Engineer: The target is a TusA family sulfurtransferase from a Planctomycetaceae bacterium, and the binder is an antibody Fv, with heavy (HC) and light (LC) chains each numbered sequentially.

Target: MNGRDGVDVDLIPHHDAWDAGDLACGPMLLALKGRLERLALGQVFQLVTRDEGAPVDVPAWCRLTGHRLLRAAHPYYHLERRKD

Starting design: VH: EVQLVESGAEVKKPGASVKVSCKASGYTFTNQVIHWVRQAPGQRLEWMGWIKLKAGKIKYSQKFQDRVTITRDTSASTAYMELSSLRSEDTAIYYCARTDTRTSSGGRSSAIPIIDYWGQGTLVTVSS VL: QSALTQPASVSGSPGQSITISCTGTSSDSYYVRFISWFQQHPGKAPKLMLYDVSRRPSGVSSRFSGSKSGNTASLTISGLQAEDEADYYCSSFTLSGKLVFGGGTKLTVL

Here is the predicted structure of the unmutated complex.
Amino acid sequence: MNGRDGVDVDLIPHHDAWDAGDLACGPMLLALKGRLERLALGQVFQLVTRDEGAPVDVPAWCRLTGHRLLRAAHPYYHLERRKD
Amino acid sequence: EVQLVESGAEVKKPGASVKVSCKASGYTFTNQVIHWVRQAPGQRLEWMGWIKLKAGKIKYSQKFQDRVTITRDTSASTAYMELSSLRSEDTAIYYCARTDTRTSSGGRSSAIPIIDYWGQGTLVTVSS
Amino acid sequence: QSALTQPASVSGSPGQSITISCTGTSSDSYYVRFISWFQQHPGKAPKLMLYDVSRRPSGVSSRFSGSKSGNTASLTISGLQAEDEADYYCSSFTLSGKLVFGGGTKLTVL
């Protein structure tokens, strides 16, 4: 079953979204940083990624950057933009 | 032009079941979500569950999941809510309501679900 | 034990401004980032007044405004009128895609 059509899956609201597909964690997180910088503080971003490392790497990246991880249910992640 | 029309009032005995319908009109089949929300006399709104009319995916409230069944008929643009093992405290007005998801243009992919239309409500009275 | 707490009642006189609060019960402010507000007159279905905290759907008076601060969203009605007397509910979607409502606030116009 393909979950890519699920950017609005389960009625979880968000201000922006990106389906990163199979991008490896490094390139994916670099692009994610740029995409989050387009949001205002407190806005919510939906990330979809199928990278096998994401369940470990996305939470760790949020801790490192200070962005809040609101929900992690691989391949879906909801992040709140915090301070730079 | 968008309307949600619910079936008529029902009077039921304890232990029976009730099935309320909600027909969407004024548009063709879409990727919309129909909620069921009830309100007992003088009480707050209580969410019971939702169904995606096209896909058929359902979410139930934990409170009602053992007694409620939500279904749909896509060819009739109709959602149904069936509540079983009725008790007197199930006496309430049962609403259907539509979620429309507001999206933004300009390179953003927002999804802001809102409830923009409500049915007129169906009074279900459970009495012995 | 609603996820959203509202005062049971508020009141005001015609022409005044009033504010109705909606506070999330957890320290996570997620619920109040996407608050909608509904007006419900007796015997009528609810009507959407605001969504995404402060956005007004078409046909809703600019007397209705919304804001949030911390874990509390607020509906403000300016220029209070008799027809504003109604019940008001805040609502939001949870992180599991479920819908929640506050307990409702009865607004009385004296």

How does it sit?

Analyst: Mainly along target residues D10 to A17. HC V33, W50 and P113 and LC F93 surround target L11, while HC K57 pairs with D10. HC residues 108 to 111 run beside target H14 to A17 and reach R38. LC F34 covers target P13 to H15 and V44, LC R33 pairs with E80, and LC L95 rests on L70 and R71. Every structure and outcome here is a computed estimate, with nothing measured.

Engineer: What happens with HC K to R at position 57 and G to I at 107?

Analyst: The mutant ties with the starting design, our incumbent. Arginine keeps the salt bridge to target D10. Isoleucine packs against target D16, but HC R108 and S109 lose their contacts there.

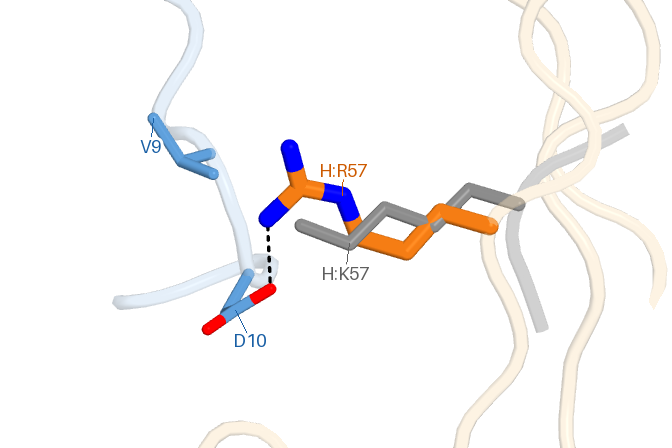
HC K to R at position 57 near target V9 and D10, with the old side chain gray, the new orange and target residues blue. Each close-up shows one of several predicted models, with close polar atoms joined by dashes; the text counts only contacts that most of the models share.

Engineer: And LC F to H at position 34, with D to Y at 52?

Analyst: That underperforms in silico. Histidine retains target P13 and H15 but loses H14 and V44, and tyrosine finds no stable partner where aspartate grazed H15. A smaller, more polar ring may cover this patch poorly, though either substitution could be responsible.

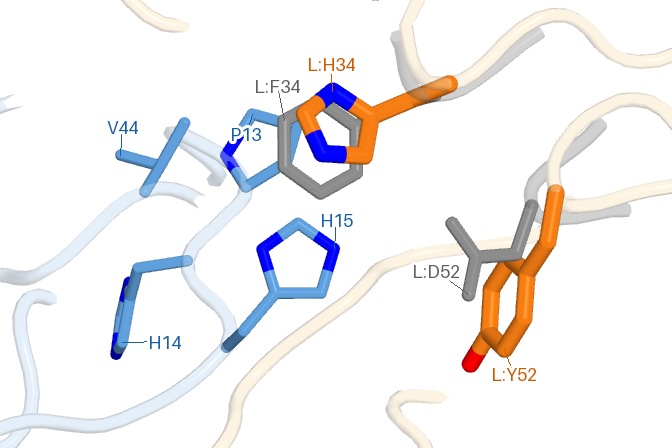
LC F to H at position 34 and D to Y at 52, with target P13, H14, H15 and V44.

Engineer: HC S to G at position 109, with LC D to L at 28?

Analyst: The calculation has no preference. Glycine trades serine's contacts with target D16 and A17 for a backbone hydrogen bond to A17. Leucine newly reaches target R68, while HC R108 comes off D16.

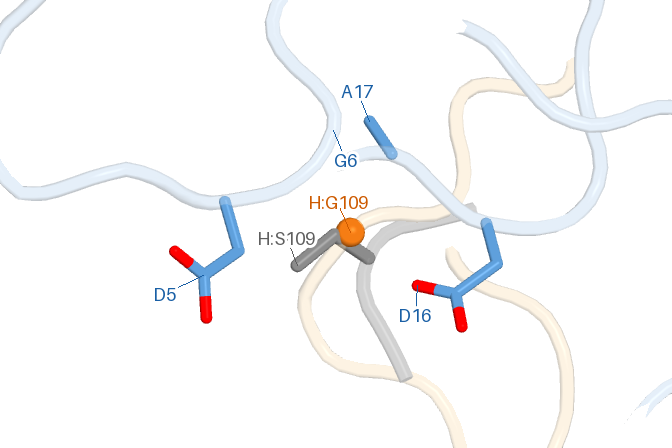
HC S to G at position 109, with target D16 and A17.

Engineer: How about HC T to V at position 99 and LC F to R at 34?

Analyst: It is strongly disfavored by the calculation. No reliable pose emerges, so the new contacts are unknown. Threonine only brushed target L11, so I suspect the charge replacing phenylalanine against target P13 and V44, but the pairing leaves that open.

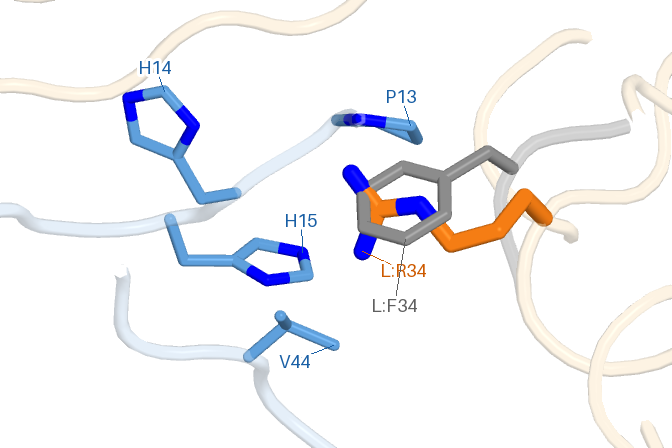
LC F to R at position 34, with target P13, H14, H15 and V44.

Engineer: HC K to R at position 59, plus LC Y to F at 30?

Analyst: Level with the incumbent. Neither original residue holds the target steadily. Arginine hydrogen-bonds to the backbone of target G6 and phenylalanine meets L70, without evident benefit.

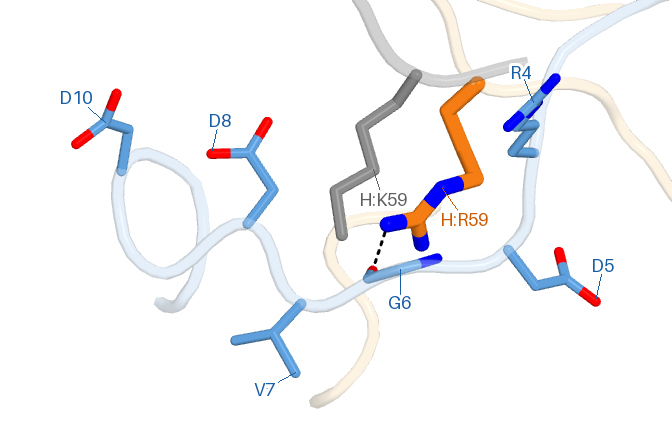
HC K to R at position 59, with target G6 and its neighbors.

Engineer: What if HC K to R at position 57 comes with LC Y to I at 30?

Analyst: The result is essentially unchanged. Arginine now bridges target D8 as well as D10, while isoleucine, like tyrosine, stays unengaged. Either positive side chain seems adequate beside these aspartates.

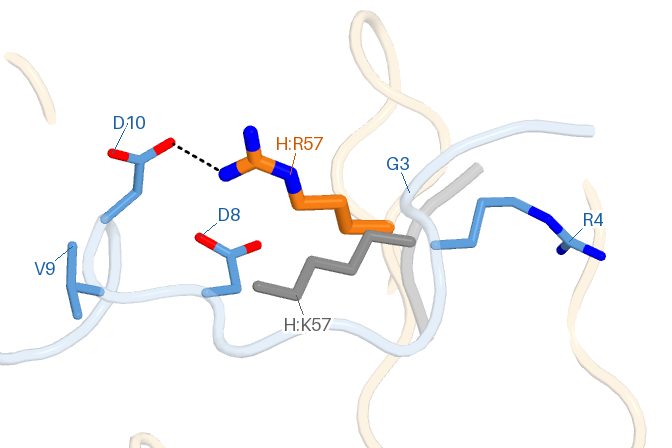
HC K to R at position 57, with target D8, V9 and D10.

Engineer: HC G to Y at position 107 and LC F to L at 93?

Analyst: Neither favored nor disfavored. Tyrosine makes no lasting contact. Leucine gives up phenylalanine's packing on target P13 and only skims L11, and HC V33 also leaves L11. The contacts don't explain why this costs nothing.

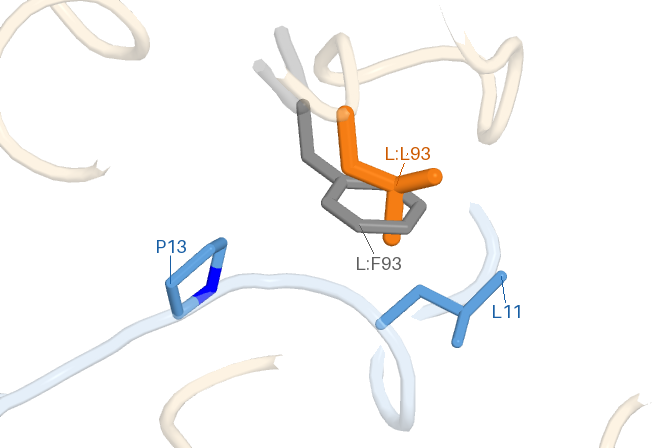
LC F to L at position 93, with target L11 and P13.

Engineer: Take HC S to L at position 109 and S to Q at 110.

Analyst: They perform about like the incumbent. Leucine keeps the bond to target D16 and adds one to A17, both through its backbone, which may explain the tolerance for different side chains. Glutamine lies against target H15, as serine does.

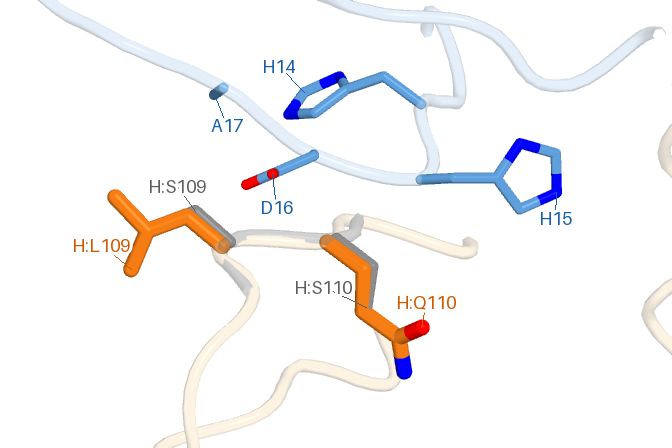
HC S to L at position 109 and S to Q at 110, with target H14 to A17.

Engineer: LC F to Y at position 93, with L to V at 95?

Analyst: The calculation calls it even. Tyrosine preserves the aromatic packing on target L11 and P13. The shorter valine largely withdraws from target L70 and R71, while LC S29 gains a hydrogen bond to R68.

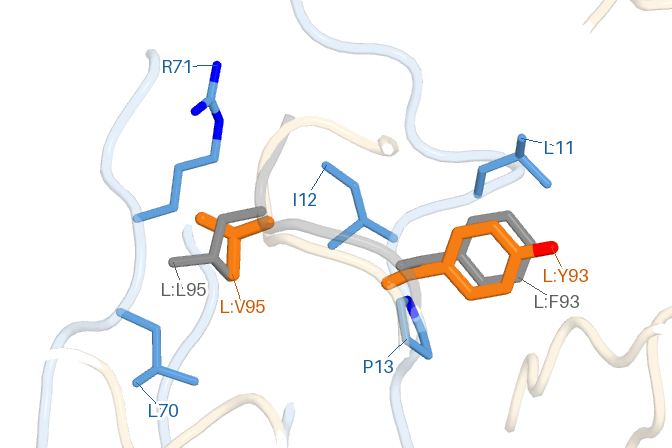
LC F to Y at position 93 and L to V at 95, with target L11, P13, L70 and R71.

Engineer: HC S to K at position 109, and LC Y to V at 30?

Analyst: No real difference in silico. Lysine keeps the backbone bond to target D16 without forming a salt bridge, and loses the packing on A17. Valine picks up target L70.

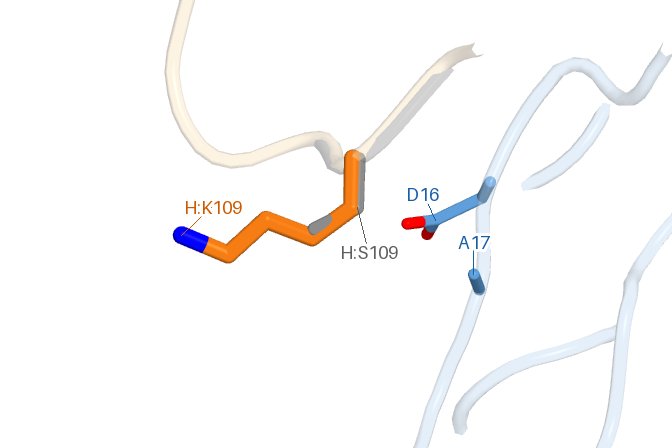
HC S to K at position 109, with target D16 and A17.

Engineer: What about HC R to W at position 108 and LC F to Q at 34?

Analyst: This mutant is disfavored by the calculation. Tryptophan extends the packing from target D16 and R38 to L39, but lacks arginine's hydrogen bond to the R38 backbone. Glutamine, like histidine, loses target H14 and V44. Both losses may matter.

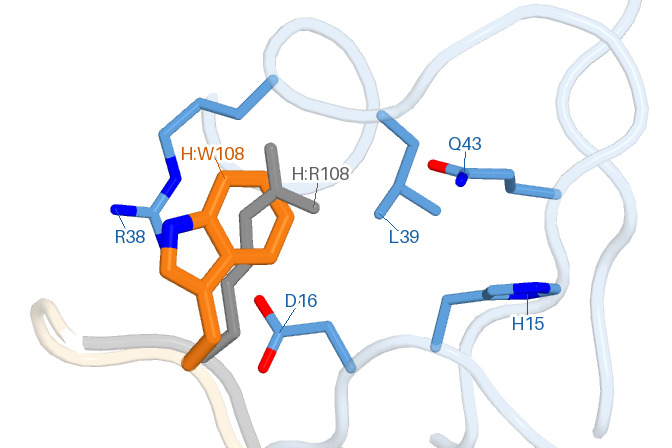
HC R to W at position 108, with target D16, R38 and L39.

Engineer: HC K to Y at position 59, with S to Y at 110?

Analyst: It matches the incumbent. Y59 scarcely reaches target G3, and Y110 takes over serine's contact with H15. HC K52 gains a salt bridge to target D8 while HC V33 loses L11, perhaps an even trade.

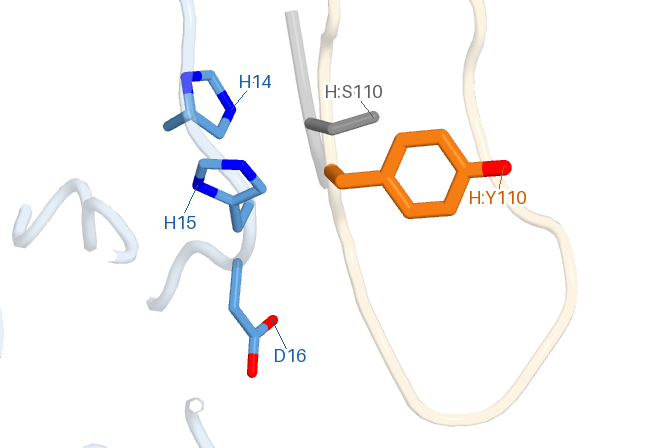
HC S to Y at position 110, with target H14, H15 and D16.

Engineer: HC A to K at position 111, with LC L to I at 95?

Analyst: It outperforms in silico and becomes the incumbent. Lysine keeps alanine's backbone bond to target H14 and also reaches D10, forming a salt bridge and a hydrogen bond to its backbone. Isoleucine retains only packing on target R71. The pose shifts, bringing LC Y30 onto target I12 and HC K52 to D8. The new charge pair plausibly helps, though it isn't isolated.

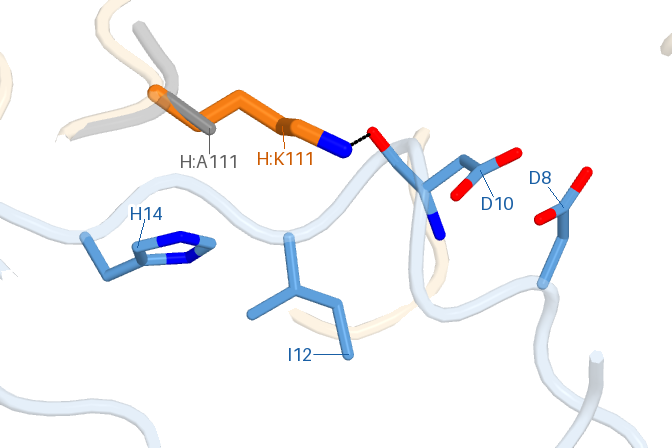
HC A to K at position 111, with target D8, D10, I12 and H14.

Engineer: On that background, HC S to K at position 109 and P to F at 113?

Analyst: The calculation favors it, so both substitutions carry forward. Lysine repeats serine's backbone bonds to target H14, D16 and A17. Where proline meets only target P13, phenylalanine spans L11, I12 and P13. That broader nonpolar cover is the likelier cause, since lysine at 109 brought no gain in its earlier pairing.

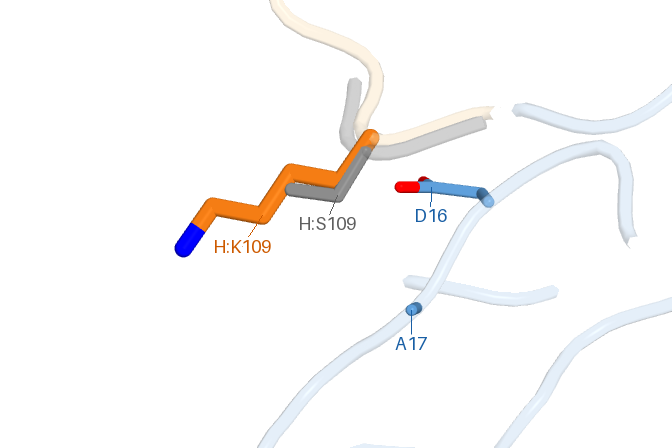
HC S to K at position 109, with target D16 and A17.

Engineer: Then HC K to T at position 111 and LC Y to L at 30?

Analyst: The mutant underperforms the incumbent in silico. Threonine holds target H14 but loses the D10 salt bridge. In this pose, tyrosine packs against target I12, P13, V44 and L70 and hydrogen-bonds to the P13 backbone, whereas leucine just grazes P13. Either loss could account for it.

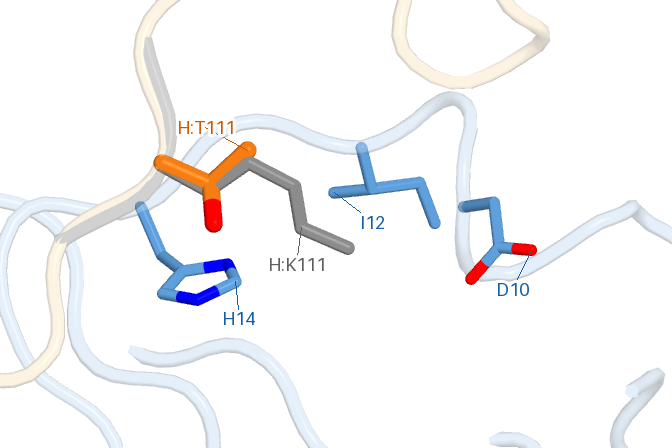
HC K to T at position 111, with target D10, I12 and H14.

Engineer: HC T to L at position 99, with LC S to W at 29?

Analyst: Favored by the calculation, and the new incumbent. Tryptophan settles on target L70, which serine hardly reaches, plausibly burying more nonpolar surface. Neither residue at 99 holds the target, so any effect there is probably indirect. LC I95 also gains target I12.

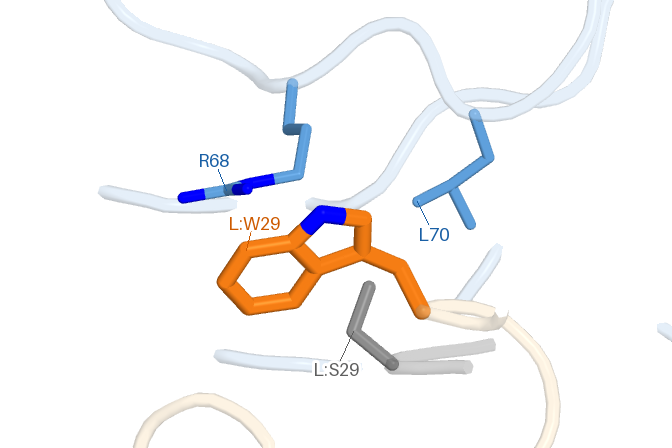
LC S to W at position 29, with target R68 and L70.

Engineer: Which design is best overall?

Analyst: That one, which far outperforms the start in silico and has a confidently predicted interface. It carries HC L99, K109, K111 and F113, with LC W29 and I95.

Final design: VH: EVQLVESGAEVKKPGASVKVSCKASGYTFTNQVIHWVRQAPGQRLEWMGWIKLKAGKIKYSQKFQDRVTITRDTSASTAYMELSSLRSEDTAIYYCARLDTRTSSGGRKSKIFIIDYWGQGTLVTVSS VL: QSALTQPASVSGSPGQSITISCTGTSSDWYYVRFISWFQQHPGKAPKLMLYDVSRRPSGVSSRFSGSKSGNTASLTISGLQAEDEADYYCSSFTISGKLVFGGGTKLTVL

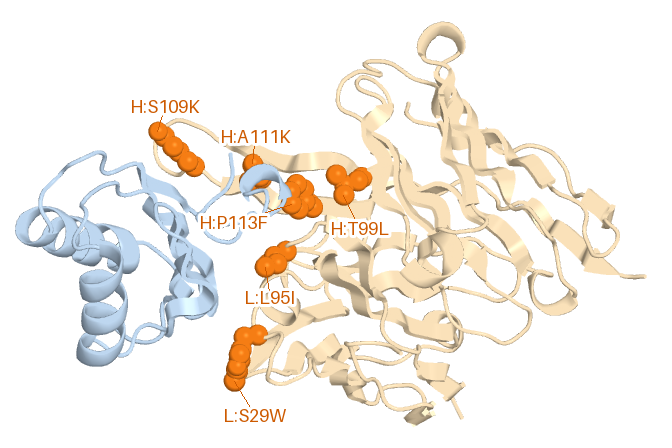
The final complex, with the target pale blue, the binder pale orange and side chains differing from the start as orange spheres.

Engineer: So what does this target want?

Analyst: The predictions favor positive side chains at HC 57 and 111, facing target D8 and D10, and aromatics at HC 113 and LC 29, 30 and 34, covering target L11 to H15, V44 and L70. HC 109 and 111 bind the target's H14 to A17 stretch through their backbones, and HC 109 and 110 accept varied side chains. HC R108 bonds to the target R38 backbone, while LC R33 and K68 pair with target E80.

The predictions argue against polar or charged replacements for LC F34, and against shortening HC K111 and LC Y30 together in the shifted pose. Since the substitutions all come in pairs, each single assignment remains an inference.